Side-chain swaps in a minibinder for a transposase domain

The target is the transposase IS111A/IS1328/IS1533 N-terminal domain-containing protein from Intestinibaculum porci.

Target sequence: MSQIIRVGLKDGKKYHILGICDEAIIMNRYIKKNSDAIKKEVVRLEETYPEAVVVVGYEYTLGYHLCKELFCEGIKTVIFTKEYHDLESLTKDILNTNHEIYIPKDQVEGALGLFQVADQYLASIEKSKQEIKKMLGVHGYYKADEDLLKQAHEHEDIMAIAEELAWIEGHLERLDEINRTLLKQSV

Starting binder: MIEKDVKKIERALNYRAEKGYSIKEIKEIAFLILLYAYVKYGQGYALEMQDELQKILKSIEEKRK

The predicted pose of the binder on its target:
Amino acid sequence: MSQIIRVGLKDGKKYHILGICDEAIIMNRYIKKNSDAIKKEVVRLEETYPEAVVVVGYEYTLGYHLCKELFCEGIKTVIFTKEYHDLESLTKDILNTNHEIYIPKDQVEGALGLFQVADQYLASIEKSKQEIKKMLGVHGYYKADEDLLKQAHEHEDIMAIAEELAWIEGHLERLDEINRTLLKQSV
Amino acid sequence: MIEKDVKKIERALNYRAEKGYSIKEIKEIAFLILLYAYVKYGQGYALEMQDELQKILKSIEEKRK
């Protein structure tokens, strides 16, 4: 089992950052209030403890956008639904499976709905690709080492293949529209 | 069970890489997938999914150089 380093954050004039490993405090600092500063401390821990898994935790009051920024930096994070009086208690609770994690459901419900529709479109596209593969195979045209859609376009004279390509193209267009909408929303 | 979900997600994220989405855009979509895992399946599944998502994202970054 990998060693776990629990890193807690508390808000203030600066972030108060506390690291705990094996019940011992191994880091206790004040840092700038941005994700880059947190990343620098995580990298330092990873260099000192190369086999450890670092997990960063903080109260919901720091905002969910910080969680997104840290995830995009490759940092594992949790957000607590309750508030802590002291940073050490918060840090020790990280990865305690019996406490609730804050998720801003009101702010993400629309995006989750759009994500589900996009996933359905991807599934439909994959299903149509399998039908094209079957149709190419039946006519003896299928080549496993060549791009499937390129092969399909070479045989658009077969009505069933043309129909599946039109279906795929329509779904790809809708999928792109959904994905751009998802990227514009503040989640 | 998570293996099936990971394969579907990997396909979905690779599709976006093929369409020319930036790495940042792909990471933000991966974060939405993580939120979905939390809402639908709870903390344990979501934390495991987070590890898998990071593996997929690293693979996509490696391919793009």
């Amino acid at each position: 089992m990998s060693q776990i380093i629990r890193v807690g954050l508390k808000d203030g004039k600066k972030y108060h950052i506390l690291g705990i490993c094996d019940e011992a405090i191994i880091m206790n600092r004040y840092i700038k209030k941005n994700s880059d500063a947190i990343k620098k401390e995580v990298v330092r821990l990873e260099e000192t403890y190369p086999e450890a898994v670092v997990v960063v935790g903080y109260e919901y009051t720091l905002g969910y956008h910080l969680c997104k920024e840290l995830f995009c930096e490759g940092i594992k994070t949790v957000i607590f639904t309750k508030e802590y009086h002291d940073l050490e208690s918060l840090t020790k609770d990280i990865l305690n499976t019996n406490h609730e994690i804050y998720i801003p459901k009101d702010q993400v419900e629309g995006a989750l709905g759009l994500f589900q529709v996009a996933d359905q479109y991807l599934a439909s596209i994959e299903k149509s690709k399998q039908e094209i593969k079957k149709m190419l195979g039946v006519h003896g045209y299928y080549k496993a080492d060549e791009d499937l859609l390129k092969q399909a376009h070479e045989h658009e004279d077969i009505m069933a293949i043309a129909e599946e390509l039109a279906w795929i193209e329509g779904h790809l267009e809708r999928l792109d529209e959904i994905n751009r909408t998802l990227l514009k929303q503040s989640v | 069970m998570i293996e099936k979900d990971v394969k579907k997600i990997e396909r979905a994220l690779n599709y976006r890489a093929e369409k020319g989405y930036s790495i940042k855009e792909i990471k933000e979509i991966a974060f939405l997938i993580l939120l979905y895992a939390y809402v639908k399946y709870g903390q344990g599944y979501a934390l495991e999914m987070q590890d898998e998502l990071q593996k997929i994202l690293k693979s996509i970054e490696e391919k793009r150089k």

All structures and binding effects here are model predictions, and experiments might show something different.

In the binder's first helix, Lys19 forms a salt bridge with target Asp176. Is p.Lys19Arg predicted to hurt binding?

Result: No, predicted binding is essentially unchanged. Arginine keeps the bridge and also reaches target Leu172, so either positive side chain seems to serve. The starting design remains the running best.

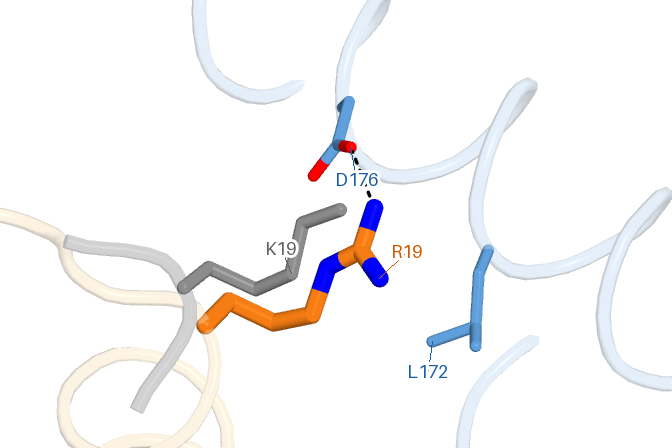
The p.Lys19Arg swap beside target Leu172 and Asp176, with the old side chain gray, the new one orange and target residues blue. The close-ups each come from a single predicted structure, whose polar contacts are dashed; only those that persist from model to model count as bonds in the text.

Binder Ala12 grazes target Leu122, Lys19 pairs with target Asp176, and Gln50, in the third helix, rests against target Phe71 and Lys76. Would a variant with p.Ala12Ile, p.Lys19Arg and p.Gln50Phe be expected to bind better or worse than the running best?

Result: Better, by prediction, and all three swaps carry forward. Ile12 settles against target Leu122, Arg19 adds target Glu169 and Leu172, and Phe50 adds target Ile75. Since arginine alone changed little, the larger hydrophobic side chains probably help, though neither is tested separately.

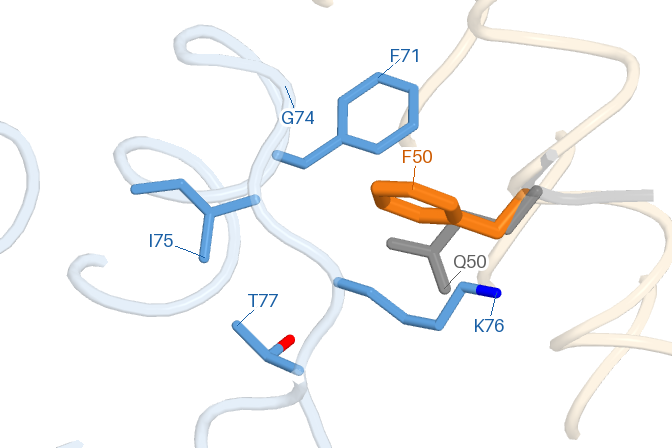
The p.Gln50Phe swap with target Phe71, Gly74, Ile75, Lys76 and Thr77.

Arg16, in the binder's first helix, lies against target Asn179 and hydrogen-bonds to it. If we make p.Arg16Leu, do we lose predicted affinity?

Result: No, the model predicts a gain, and this becomes the running best. Leucine still touches target Asn179, and binder Lys8 now meets target Asp119. The lost hydrogen bond may have been worth little, while leucine suits a helix and needs no charge partner.

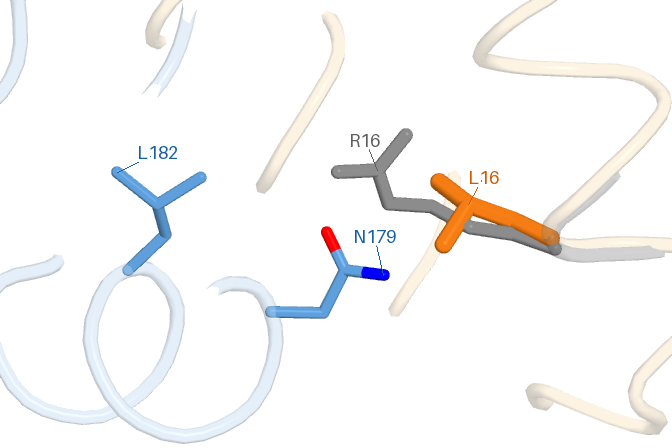
The p.Arg16Leu swap with target Asn179 and Leu182.

Binder Arg11 pairs with target Asp119 and touches Leu122. Binder Glu28 skims target Lys68, Leu183 and Ser186, and binder Leu53 leans on target Phe71. Is the design a worse predicted binder after p.Arg11Gln, p.Glu28Ala and p.Leu53Val?

Result: Yes, it is predicted to bind far worse, and the swaps are dropped. Gln11 has no lasting target contact, Ala28 stays marginal and Val53 hardly reaches target Phe71. Losing both a salt bridge and hydrophobic contact could explain the fall.

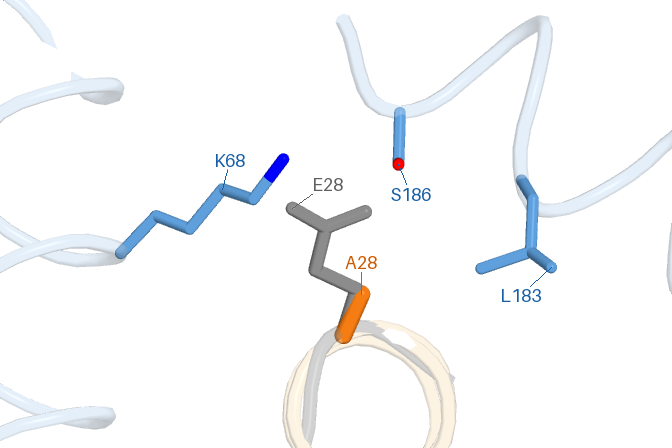
The p.Glu28Ala swap with target Lys68, Leu183 and Ser186.

Ala30, in the binder's second helix, sits against target Phe71. Does p.Ala30Gly hurt binding in the model?

Result: No, modelled binding is about the same, and alanine stays. Glycine only brushes the ring, which suggests that the methyl group adds little.

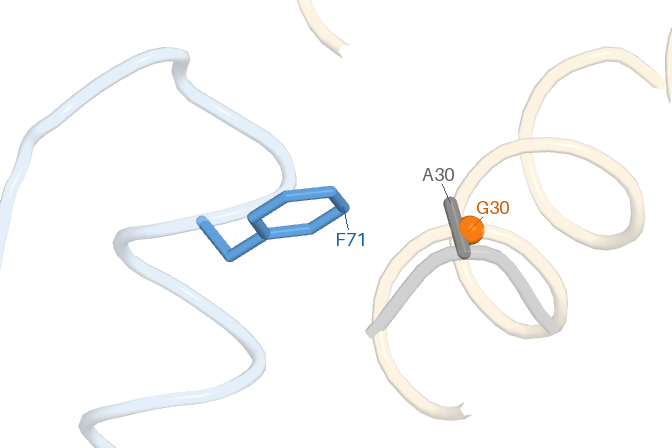
The p.Ala30Gly swap with target Phe71.

Binder Arg11 bridges to target Asp119, and Phe31 nestles among target Tyr64, Cys67, Lys68 and Phe71. Binder Tyr38 touches target Ile101 and Ile103 and hydrogen-bonds to the Thr77 backbone. Would p.Arg11Lys, p.Phe31Arg and p.Tyr38Ser together give better or worse predicted binding?

Result: Far worse, the model says, so none is kept. Lys11 loses the bridge despite its charge. Arg31 hydrogen-bonds to target Ser186 but gives up Tyr64 and Cys67, and Ser38 scarcely reaches target Ile101. Replacing aromatic rings with polar groups probably leaves hydrophobic surface poorly covered.

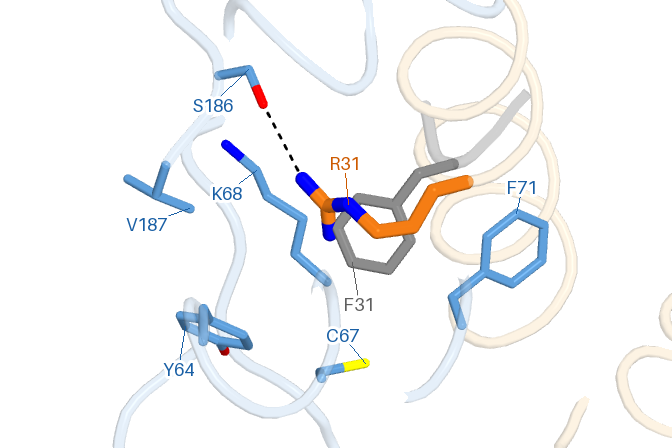
The p.Phe31Arg swap with target Tyr64, Cys67, Lys68, Phe71, Ser186 and Val187.

Binder Glu25 touches target Leu183, Leu47 touches target Lys76, and Phe50 spans target Phe71, Gly74, Ile75 and Lys76. If we make p.Glu25Asp, p.Leu47Lys and p.Phe50Leu, does predicted affinity fall?

Result: Yes, predicted affinity falls sharply, and the swaps are discarded. The model cannot place this binder reliably, so there are no contacts to explain the loss. Repulsion between Lys47 and target Lys76 is one possibility, and loss of the broad ring is another.

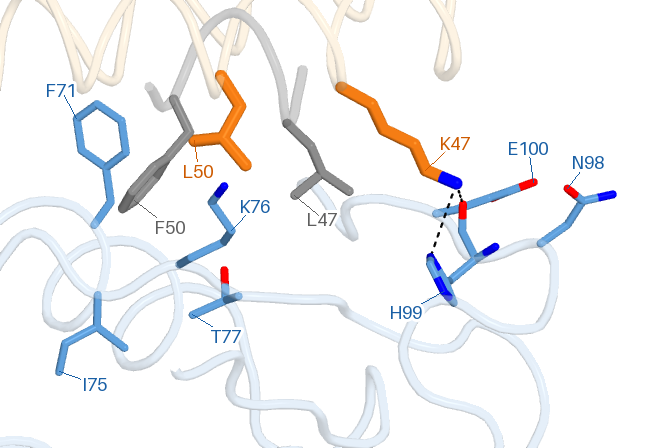
The p.Phe50Leu and p.Leu47Lys swaps with target Phe71, Ile75, Lys76, Thr77 and Asn98 to Glu100.

Binder Leu32 meets target Phe115 and Leu182, Leu35 meets target Tyr64 and Val108, and Leu57 meets target Phe71. Is binding expected to be worse after p.Leu32Asn, p.Leu35Tyr and p.Leu57Thr?

Result: Yes, much worse in the prediction, and the running best stands. Asn32 trades its hydrophobic contacts for a hydrogen bond to the target Leu182 backbone, and Thr57 loses hold of target Phe71. Tyr35 adds target Ile101 and Ile103, but may crowd out binder Tyr38, which loses Ile103.

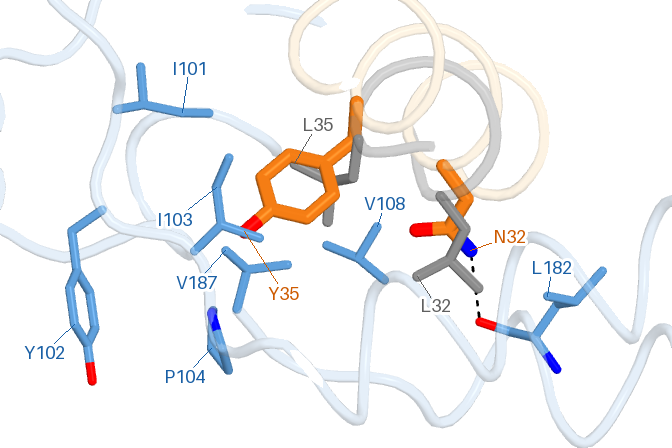
The p.Leu35Tyr and p.Leu32Asn swaps with target Ile101 to Pro104, Val108, Leu182 and Val187.

Binder Leu34 lies against target Phe71, Tyr36 against target Leu112, and Gln43 against target Ile101. Are p.Leu34Tyr, p.Tyr36Ala and p.Gln43Ile predicted to hurt binding?

Result: No, they are predicted to help, and together they make the new running best. Tyr34 keeps target Phe71 and hydrogen-bonds to the Thr77 backbone, Ala36 still reaches target Leu112, and Ile43 shifts to target Val78. Polar and hydrophobic contact along this target strand may outweigh binder Leu35 losing target Tyr64 and Val108, though no swap can be credited alone.

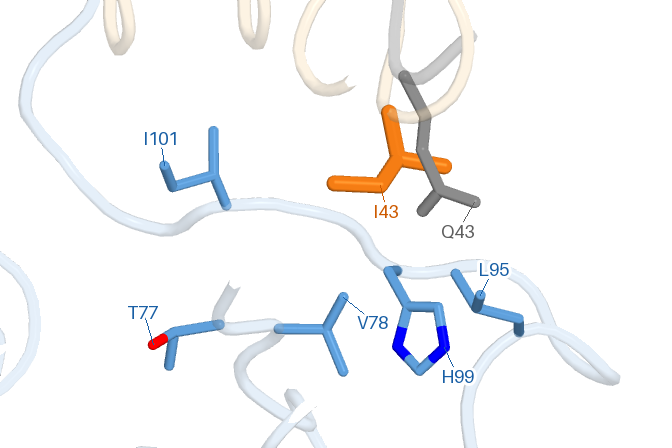
The p.Gln43Ile swap with target Thr77, Val78, Leu95, His99 and Ile101.

Val39, in the binder's second helix, touches target Val108. Would the p.Val39Leu variant bind better or worse in the model?

Result: Neither; predicted binding is about the same, so valine stays. Leucine extends to target Lys105 and Glu109, but touching these charged residues apparently earns a hydrophobic side chain little.

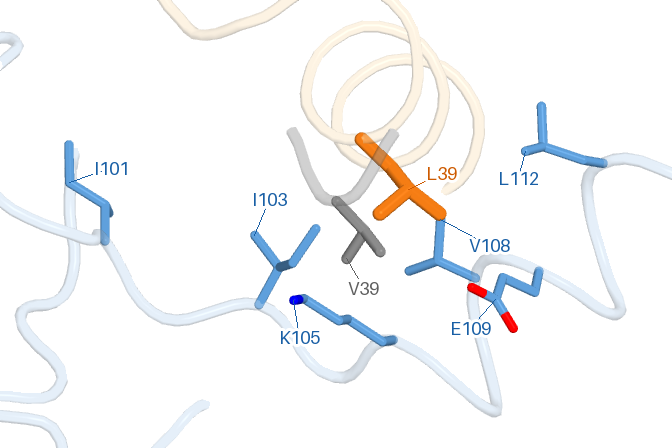
The p.Val39Leu swap with target Ile101, Ile103, Lys105, Val108, Glu109 and Leu112.

Binder Ile33 contacts target Phe115, Leu35 contacts target Ile103, and Ala36 contacts target Leu112. If we make p.Ile33Leu, p.Leu35Trp and p.Ala36Val, is affinity expected to drop?

Result: Yes, computed affinity drops, and the swaps are set aside. Leu33 keeps target Phe115, Trp35 adds target Pro104 and Val108, and Val36 adds target Ala111. These gains do not explain the loss, though the extra bulk may fit poorly.

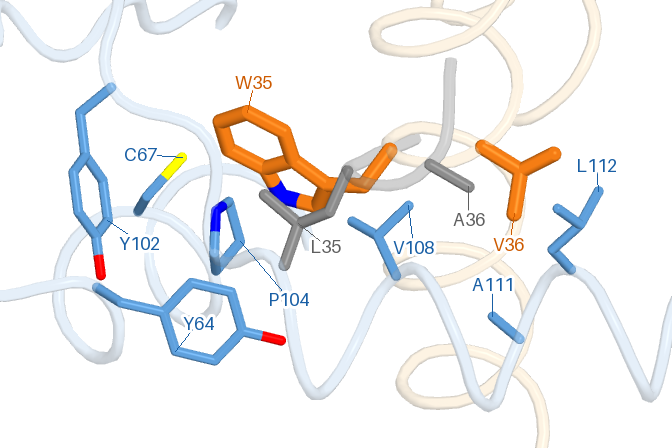
The p.Leu35Trp and p.Ala36Val swaps with target Tyr64, Cys67, Tyr102, Pro104, Val108, Ala111 and Leu112.

Binder Leu32 rests against target Leu182. Is the design a worse predicted binder after p.Leu32Thr?

Result: No, it is predicted to bind about the same, and leucine is retained. Threonine only skims target Ala111, Leu182 and Ser186, so close hydrophobic contact here seems dispensable in this design.

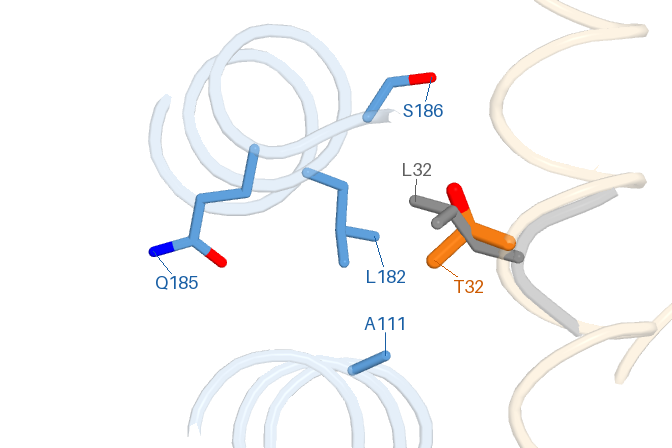
The p.Leu32Thr swap with target Ala111, Leu182, Gln185 and Ser186.

Ile43, in the binder's third helix, touches target Val78. Does p.Ile43Phe hurt modelled binding?

Result: Yes, predicted binding suffers, so isoleucine stays. The ring keeps target Val78 and adds Leu95 and His99. The contacts show no obvious cause, but the site may prefer a more compact side chain.

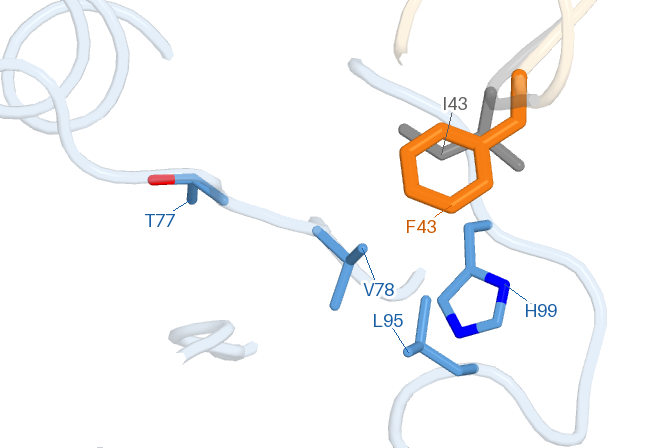
The p.Ile43Phe swap with target Thr77, Val78, Leu95 and His99.

Binder Tyr15 covers target Leu122, Leu172 and Leu175 and hydrogen-bonds to Asp176. Binder Tyr38 touches target His99 and Ile101 and bonds to the His99 backbone, while binder Leu53 meets target Phe71. Would p.Tyr15Leu, p.Tyr38Asn and p.Leu53Phe give better or worse predicted binding?

Result: Worse, according to the model, and none carries forward. Leu15 keeps only target Leu172, Asn38 touches target Ile103 instead of its former partners, and Phe53 stays on target Phe71. The tyrosines' hydrogen bonds vanish, as do those of binder Tyr34 to target Thr77 and the Arg11 salt bridge, which plausibly accounts for the decline.

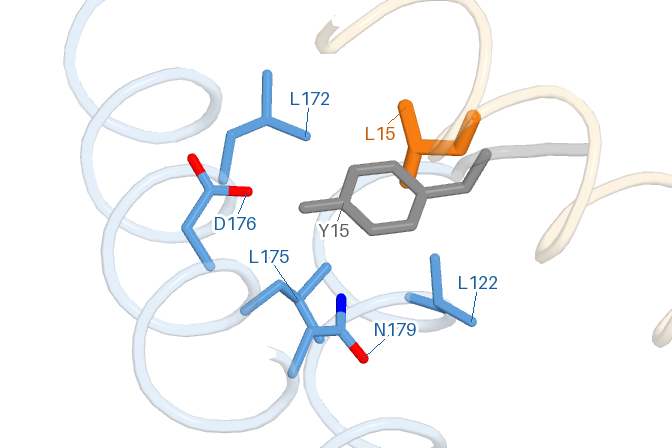
The p.Tyr15Leu swap with target Leu122, Leu172, Leu175, Asp176 and Asn179.

Binder Leu35 lies against target Ile103. If we make p.Leu35Tyr on its own, do we lose predicted affinity?

Result: Yes, predicted affinity falls, and leucine remains. Tyrosine adds target Tyr64 and Ile101, so lost contact is not the explanation. Every variant with a ring here fares worse, hinting at limited room.

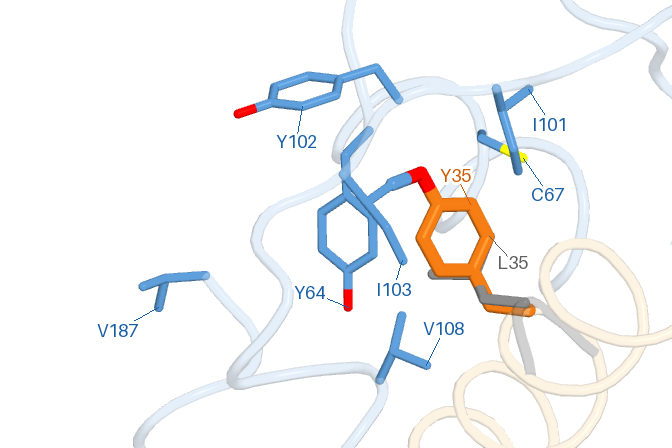
The p.Leu35Tyr swap with target Tyr64, Cys67, Ile101, Tyr102, Ile103, Val108 and Val187.

Binder Phe31 touches target Cys67, Lys68 and Phe71, Leu35 touches target Ile103, and Phe50 spans target Phe71 and Gly74 to Lys76. Is binding expected to be worse after p.Phe31Met, p.Leu35Lys and p.Phe50Leu?

Result: Yes, predicted binding is far worse, and the running best holds. No trustworthy bound arrangement emerges, so any reason is a guess. The swaps remove rings from around target Phe71 and put a charge by a hydrophobic patch. The earlier variant with Leu50 also could not be placed, but it too carried other swaps.

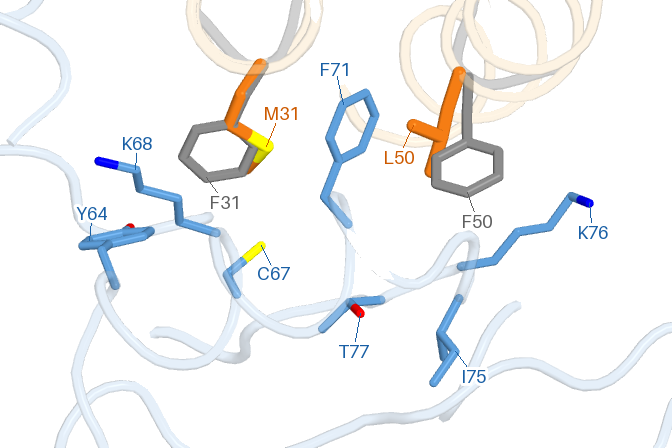
The p.Phe50Leu and p.Phe31Met swaps with target Tyr64, Cys67, Lys68, Phe71 and Ile75 to Thr77.

Ile29, in the binder's second helix, contacts target Phe115, Asn179 and Leu183. Is p.Ile29Gln predicted to hurt binding?

Result: No, predicted binding hardly changes, and isoleucine stays. Glutamine lies against target Phe115, Leu182 and Leu183, so its methylene groups may supply enough nonpolar contact.

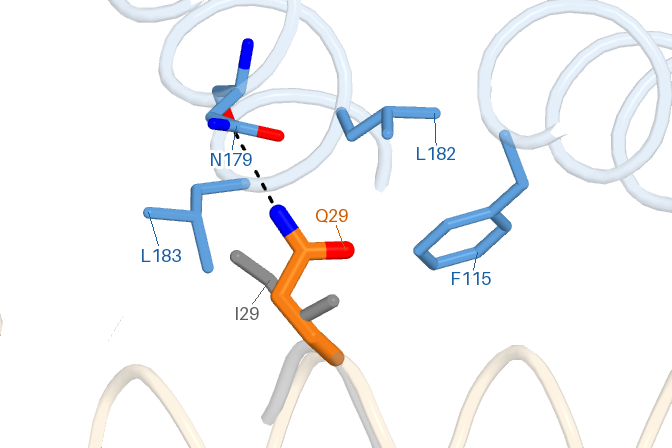
The p.Ile29Gln swap with target Phe115, Asn179, Leu182 and Leu183.

The overall best design carries p.Ala12Ile, p.Arg16Leu, p.Lys19Arg, p.Leu34Tyr, p.Tyr36Ala, p.Gln43Ile and p.Gln50Phe. It is predicted to bind far better than the start, with a confidently modelled interface.

Final binder: MIEKDVKKIERILNYLAERGYSIKEIKEIAFLIYLAAYVKYGIGYALEMFDELQKILKSIEEKRK

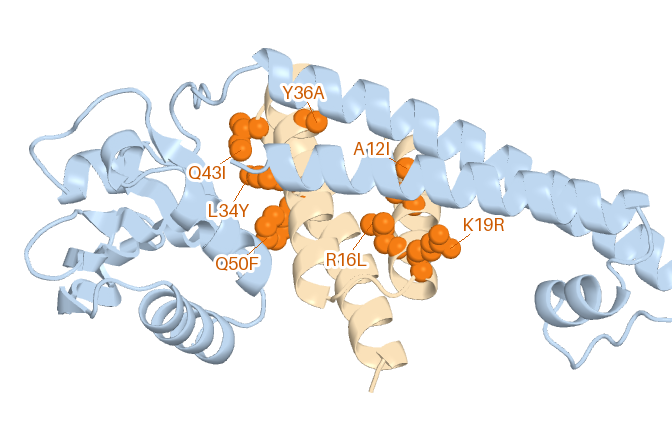
The whole final complex, with the target pale blue, the binder pale orange and side chains that differ from the start as orange spheres.

The predictions favor a binder that surrounds target Phe71 with aromatic Phe31, Tyr34 and Phe50, backed by Leu53 and Leu57. Binder Tyr34 and Tyr38 also offer hydrogen bonds to the target backbone. On the first helix, they favor Ile12, Tyr15 and Leu16 along the target surface from Leu122 to Asn179, with Arg11 facing target Asp119 and a positive residue at binder position 19 facing target Asp176. Much of this rests on grouped swaps, so individual shares are uncertain.

The predictions also favor modest aliphatic side chains at binder positions 35, 36 and 43, while positions 29, 30, 32 and 39 tolerate the single swaps tried. They argue against rings at binder positions 35 and 43, against stripping the interface of its existing rings at 15, 31, 38 and 50, and against assuming that a side chain helps just because it touches more of the target.